Mutating a nanobody against a bacterial peptidase-domain protein

The target is a bacterial peptidase S24/S26A/S26B/S26C domain-containing protein.

Target sequence: MSEGSCGNEPFALRVLGDSMSPEFEEGHIIIIDPDGRAVSGAYVLAQMNGEYIFRQLHIENDRYYLKPLNANYPTLEISGFSDIHGVIVQRAGRRRSERKHYD

Starting nanobody, numbered sequentially like the target: QLQLVESGGGLVQPGGSLRLSCEASGFTDNLYVIYWYRQAPGKQRELVAFIVGDGLTRYADSVKGRFTISRDNAKNTVYLQMNSLRPEDTAIYYCVTFTLTDSDIKEYWGKGTPVTVSS

In silico complex, binder last:
Amino acid sequence: MSEGSCGNEPFALRVLGDSMSPEFEEGHIIIIDPDGRAVSGAYVLAQMNGEYIFRQLHIENDRYYLKPLNANYPTLEISGFSDIHGVIVQRAGRRRSERKHYD
Amino acid sequence: QLQLVESGGGLVQPGGSLRLSCEASGFTDNLYVIYWYRQAPGKQRELVAFIVGDGLTRYADSVKGRFTISRDNAKNTVYLQMNSLRPEDTAIYYCVTFTLTDSDIKEYWGKGTPVTVSS
């Protein structure tokens, strides 16, 4: 991932954890577009303190925040767009009915 | 524990075909993502294609139209059909999966299967 995913190609991760529950449950697959347009409200993969974090981007007053959907996790502030590694563009689940596109 | 084993590599002439296999074990269901990556000598690893458990596929532009990724859930096996092979496809091919925890991405790599395309 770190060395093998440095290109512009979309990639997929299997989610383990509940920070983005209920929209993204453990076992869901998320498809990330490194070239996706990160706008406020988009779901993003960001890199923070050498770790990857999956959150909803919130932009307010030219400040950038990573918000969890699960209230048990904190909202974090990031430096800006440069911390965003990609935008989640699809979800896949156990059934094809769980597929969802994110614009 | 997750394990990925590649097979099917070899020597082939330009314009030829090969089919690579990736046997996956240790998954608790058939919902997983398998990538094929490749690395030529002295080059960085690059994405070739991936397939998600429900059949969704993606391809790198350099192989689109020539390579096809598919899966057989009954055998827990993912295939990479490589047609119209070119010398620049020469590389070690790896099957790979990734998982995302709340704090890290875990990577699971096979040992690789070498492919040489040479006249």
């Amino acid at each position: 991932m770190s060395e093998g995913s440095c290109g512009n190609e979309p990639f997929a991760l299997r989610v383990l954890g509940d920070s983005m529950s209920p929209e993204f449950e453990e076992g869901h697959i998320i498809i990330i577009d490194p070239d996706g347009r990160a706008v406020s409200g988009a779901y993003v993969l960001a890199q923070m303190n050498g770790e990857y974090i999956f959150r909803q981007l919130h932009i307010e007053n030219d400040r950038y925040y990573l918000k969890p959907l699960n209230a048990n996790y904190p909202t974090l502030e990031i430096s800006g767009f440069s911390d965003i590694h990609g935008v989640i563009v699809q979800r896949a689940g156990r059934r094809r009915s769980e597929r969802k596109h994110y614009d | 524990q997750l394990q990925l084993v590649e097979s099917g590599g070899g020597l082939v002439q330009p314009g030829g075909s090969l089919r690579l296999s990736c046997e996956a074990s240790g998954f608790t269901d058939n919902l997983y993502v398998i990538y094929w990556y490749r690395q030529a000598p002295g080059k960085q690893r690059e994405l070739v294609a991936f397939i998600v458990g429900d059949g969704l596929t993606r391809y790198a532009d350099s192989v689109k139209g020539r390579f096809t990724i598919s899966r057989d859930n009954a055998k827990n096996t993912v295939y990479l059909q490589m047609n119209s092979l070119r010398p620049e496809d020469t590389a070690i091919y790896y099957c790979v999966t990734f998982t995302l925890t709340d704090s890290d991405i875990k990577e699971y790599w096979g040992k690789g299967t070498p492919v040489t395309v040479s006249s």

All structures and effects on binding come from computation, not from experiment.

1. L31N alters CDR1 of the starting binder, which has no reliable pose from which to read contacts. The mutation pushes predicted binding upward and is kept. N31 hydrogen-bonds through its backbone to target R14, bonds to the backbone of target G27 and rests against target R94. A small polar side chain probably helps locate the loop.

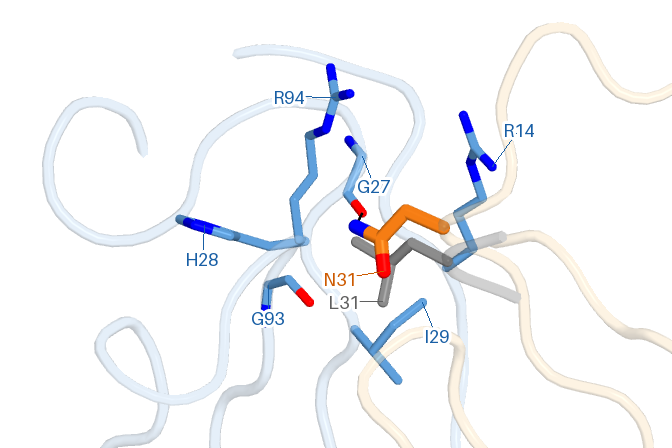
L31N near target R14, G27, I29 and R94, with the old side chain gray, the new one orange and target residues blue. Dashes in these pictures mark polar contacts in a single prediction; the description keeps to bonds found in a majority of the models.

2. V33P replaces a CDR1 valine that touches target A12. Incorporating it is expected to leave affinity about the same, and it is not kept. Proline also reaches target L13 and R14, but the wider contact brings no evident benefit.

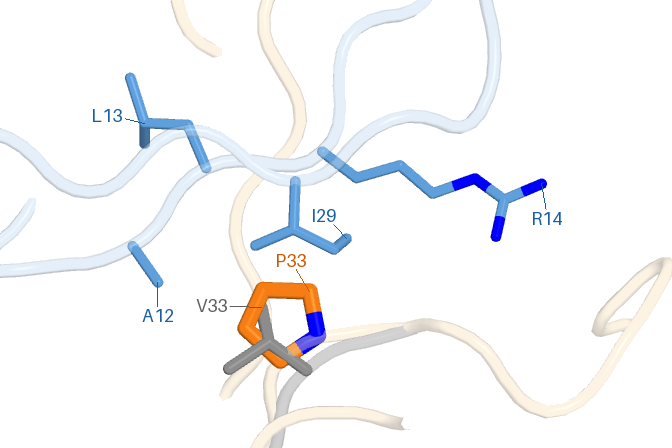
V33P beside target A12, L13, R14 and I29.

3. F50V/T99V changes a CDR2 phenylalanine lying against target A12 and I31 and a CDR3 threonine against target L16. The predicted outcome is a large gain of affinity, and both are kept. V50 has no lasting contact, V99 still meets target L16, and binder F27 and T28 reach target R14. Relief of crowding at 50 or a better hydrophobic match at 99 could be responsible.

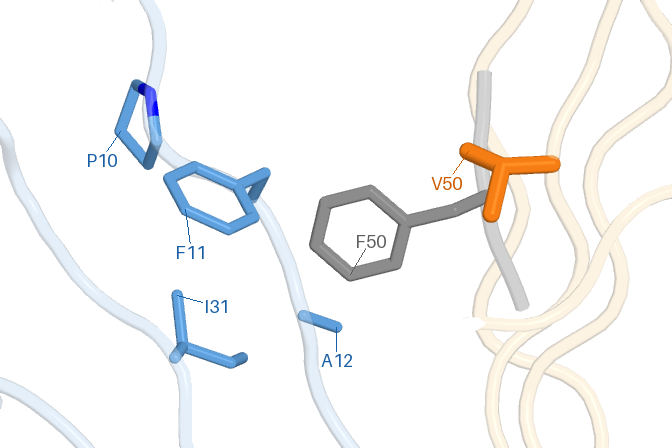
F50V with target P10, F11, A12 and I31.

4. In V52M/T101L, the original valine contacts target I29 and the threonine grazes target L16. The modelled affinity falls far below that of the best design so far, so both are dropped. M52 shifts to target I31 and L101 settles on target L16, while binder D102 loses contacts with target G17 and S19. The added bulk may displace CDR3.

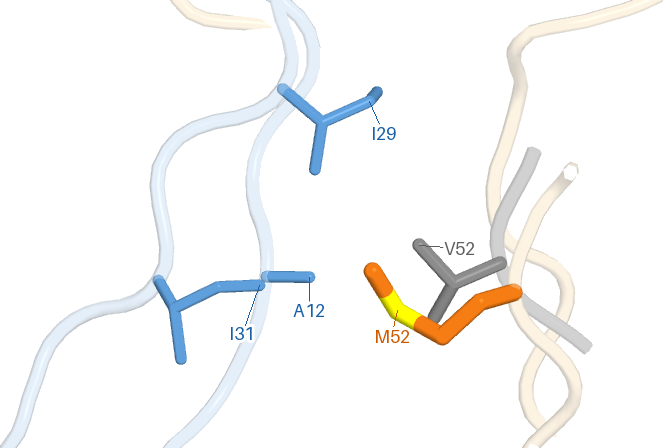
V52M with target A12, I29 and I31.

5. V33P/Y35E replaces a valine now touching target A12 and I29 and a tyrosine bonded to the backbone of target A12. Swapped into the best design so far, the pair boosts predicted binding and is carried forward. P33 adds target L13 and R14, and E35 keeps the hydrogen bond while nestling against target A12. Proline alone was neutral earlier, which hints at glutamate, but the background has since changed.

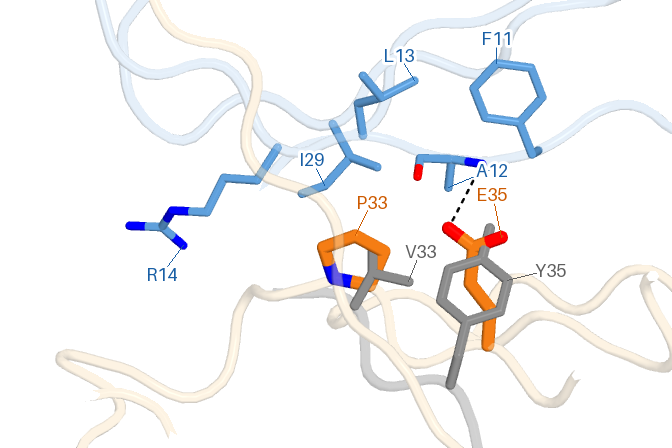
V33P/Y35E along target F11, A12, L13, R14 and I29.

6. L100V shortens a CDR3 residue that touches target L13 and F54 and pairs backbone to backbone with target R14 and L16. Versus the best design so far, this variant is predicted to be the stronger binder and is kept. Valine preserves those contacts and adds target V15. Its beta-branched shape probably suits pairing with the target strand.

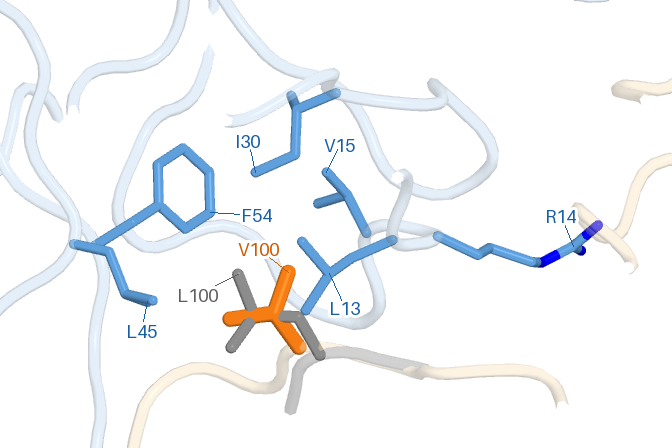
L100V among target L13, R14, V15, I30, L45 and F54.

7. D104T removes a negative charge lying against the similarly charged target E51. Predicted binding basically goes nowhere, and D104 stays. Threonine hydrogen-bonds to target E51 and pairs with the backbone of target Y52. The original repulsion may cost little.

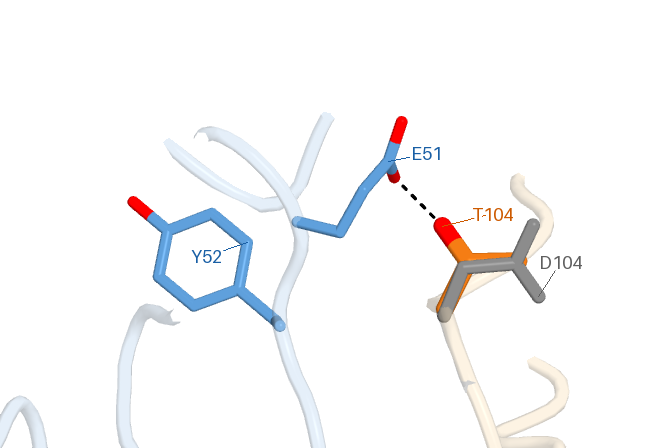
D104T beside target E51 and Y52.

8. V99F/E107L replaces a valine on target L16 and a glutamate hydrogen-bonded to target S2. Incorporating the pair is expected to reduce affinity, so it is discarded. F99 touches target R14 and L16, but binder Y32 and T101 lose their respective contacts there, and L107 lets go of the target. Either crowding or the lost bond could explain the decline.

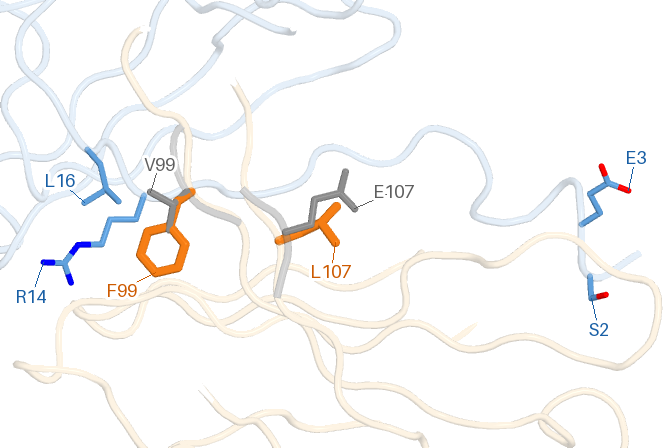
V99F/E107L with target S2, E3, R14 and L16.

9. V100L/D104R changes the valine against target L13, V15 and F54 and the aspartate beside target E51. The predicted outcome is a loss of affinity, and neither is kept. L100 trades target V15 for L45, while R104 only brushes target Y52 and forms no salt bridge. Undoing the mutation of design 6 probably accounts for at least part of the loss.

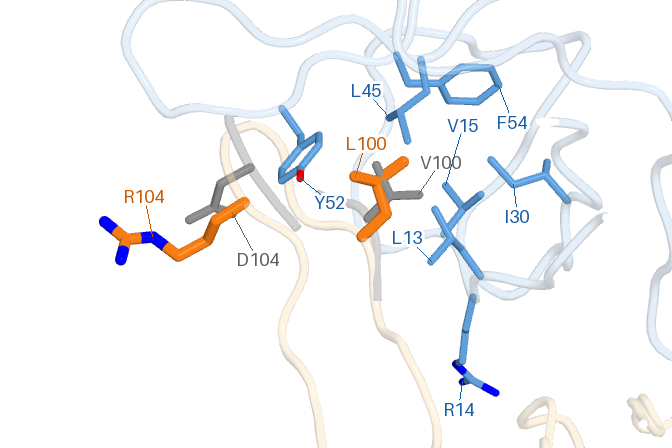
V100L/D104R near target L13, V15, L45, Y52 and F54.

10. E35Q neutralizes the glutamate that touches target A12 and bonds to its backbone. The computed affinity roughly equals that of the best design so far, which retains E35. Glutamine makes the same contacts, suggesting that shape and hydrogen bonding matter more here than charge.

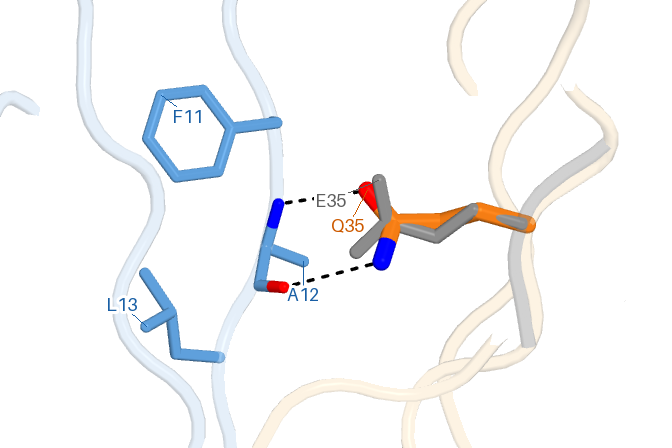
E35Q beside target F11, A12 and L13.

11. D29K/S103E replaces an aspartate salt-bridged to target R14 and R94 and a serine skimming target E51, Y52 and I53. Swapped in, the pair severely impairs predicted binding and is dropped. The binder takes a different pose, with K29 on target E9 and E103 bridging to target R96. Repulsion between lysine and the arginines that held D29 is a plausible, though not isolated, cause.

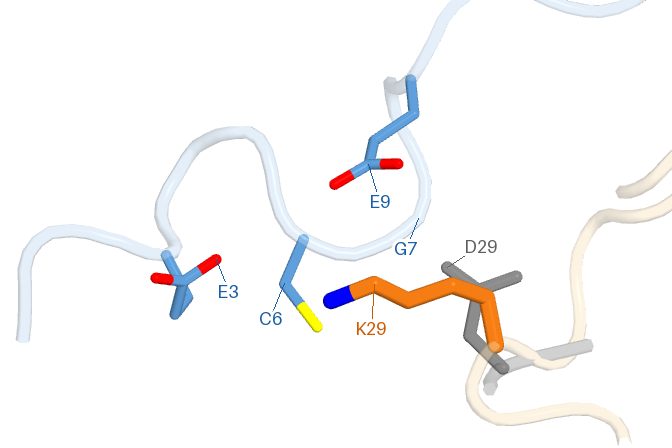
D29K near target E3, C6, G7 and E9, with the old binder laid onto the new pose.

12. T101M lengthens a side chain now resting on target L16. Versus the best design so far, this variant is predicted to be much the weaker binder, and T101 stays. Methionine still touches target L16, but binder V100 loses target F54, and binder D102 loses contacts with target G17 and D18. As in design 4, a larger residue here seems to unseat the loop.

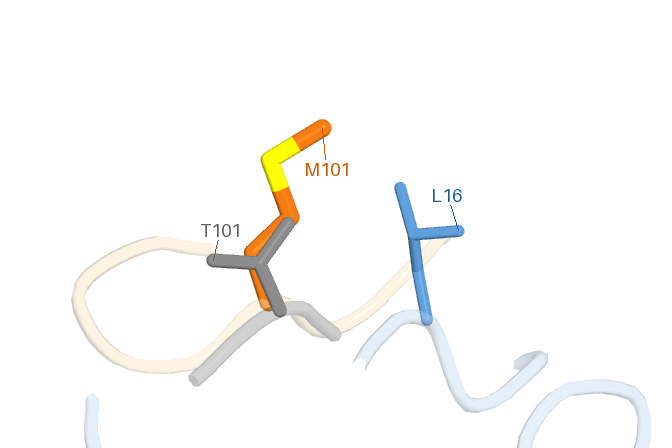
T101M beside target L16.

13. E35S/V100Y changes the glutamate bonded to target A12 and the valine against target L13, V15 and F54. The pair pushes predicted binding downward and is not kept. S35 makes no stable contact, while Y100 retains its backbone pairing but exchanges target L13 and V15 for I53. Serine may be too short, tyrosine too large, or both.

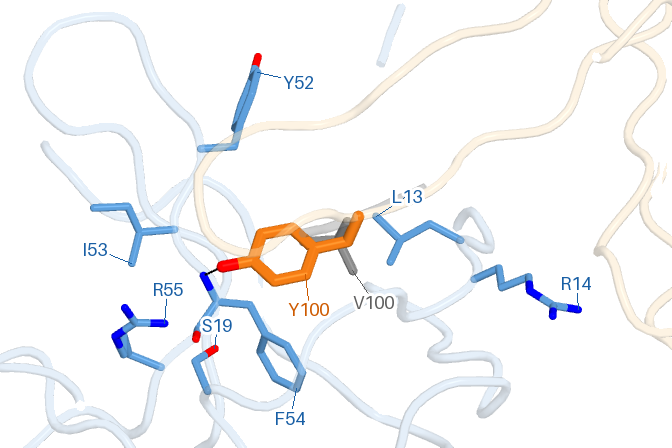
V100Y near target L13, R14, Y52, I53 and F54.

14. R58K replaces a CDR2 arginine leaning on target P10. Incorporating it is not expected to alter affinity appreciably, so R58 remains. Lysine hydrogen-bonds to target Q90 instead, apparently an even trade.

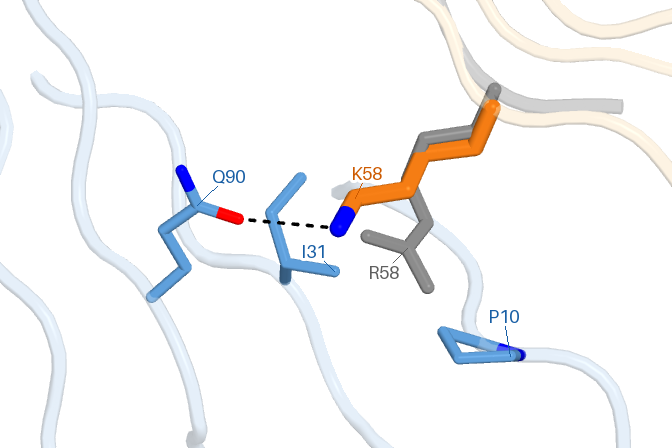
R58K with target P10, I31 and Q90.

15. N31G/Y32R replaces the asparagine engaging target R14, G27 and R94 and a tyrosine lying on target R14. The predicted outcome is a large loss of affinity, and both are discarded. The pose changes, and neither new residue holds a contact. Glycine may loosen CDR1, and arginine may be repelled by this positive patch.

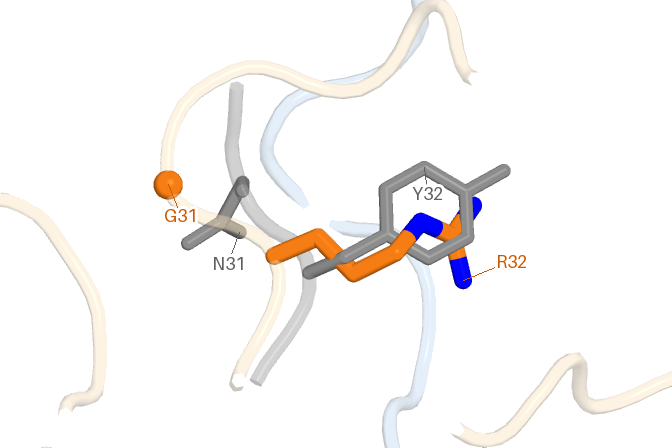
N31G/Y32R with the old binder laid onto the new pose and no target residue close enough to draw.

16. G55E adds a side chain where CDR2 glances off target R99. The modelled affinity about matches that of the best design so far, and glycine stays. E55 forms salt bridges with target R96 and R99, but binder D54 loses its bridge to target R99 and binder L56 its contact there. These changes probably cancel.

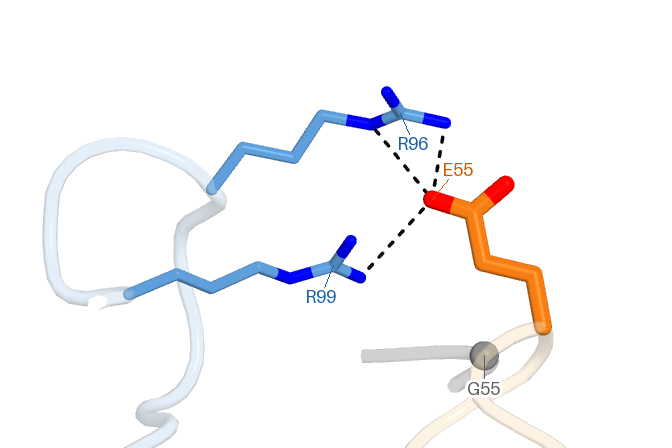
G55E with target R96 and R99.

17. N31Y/D104W replaces the asparagine bonded to target R14 and G27 and the aspartate against target E51. Swapped in, the pair greatly weakens predicted binding and is dropped. Y31 gains target I29 and G93 but loses G27, and W104 spreads over target E51, Y52 and I53. Binder D102 meanwhile loses contacts with target G17, D18 and S19, so the large rings may disrupt more valuable interactions than they add.

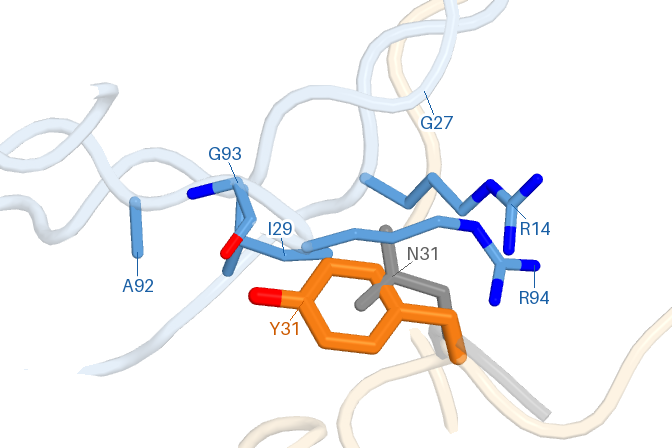
N31Y among target R14, G27, I29, A92, G93 and R94.

18. V99Q/D102Y changes the valine on target L16 and an aspartate hydrogen-bonded to target D18, S19, Y73 and, through its backbone, R55. Versus the best design so far, this variant is predicted to bind far more weakly and is not kept. The binder shifts pose, leaving both new residues without lasting contacts. Loss of the aspartate's network is a likely cause, although glutamine may contribute.

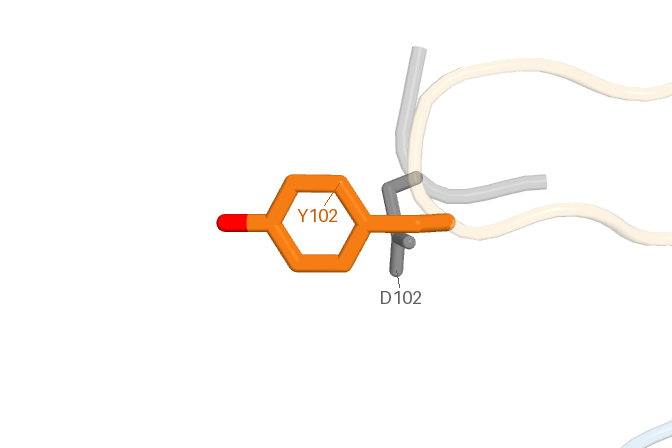
D102Y with the old binder laid onto the new pose and no target residue within drawing range.

The best design overall is design 6, which carries L31N/V33P/Y35E/F50V/T99V/L100V and is predicted to bind far better than the starting nanobody.

Final sequence: QLQLVESGGGLVQPGGSLRLSCEASGFTDNNYPIEWYRQAPGKQRELVAVIVGDGLTRYADSVKGRFTISRDNAKNTVYLQMNSLRPEDTAIYYCVTFVVTDSDIKEYWGKGTPVTVSS

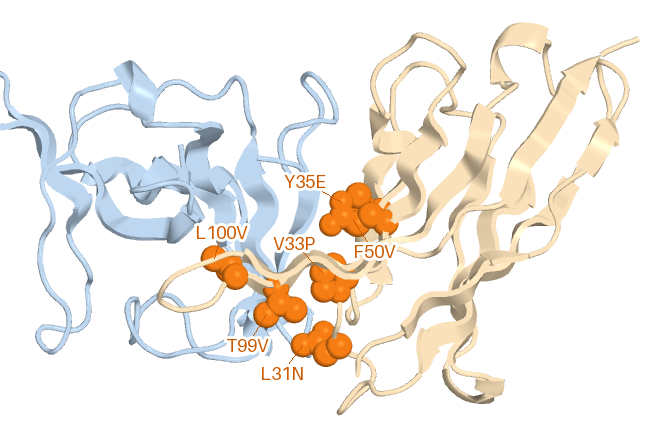
The final complex, with the target pale blue, the binder pale orange and mutated side chains as orange spheres.

The predictions favor a CDR3 that pairs its backbone with target R14 and L16 and covers the nearby hydrophobic surface with binder F98, V99, V100 and I105. Compact side chains suit binder positions 100 and 101, and aspartate at 102 supplies hydrogen bonds to the target loop around S19. In CDR1, they favor an acid at 29 facing target R14 and R94, asparagine at 31, and glutamate or glutamine at 35 to reach the backbone of target A12.

The clearest thing to avoid is bulk at binder positions 100 and 101. Paired mutations also argue against positive charge at binder 29 or 32 and against replacing D102. Extra polar contacts at binder 55, 58 or 104 bring no predicted gain.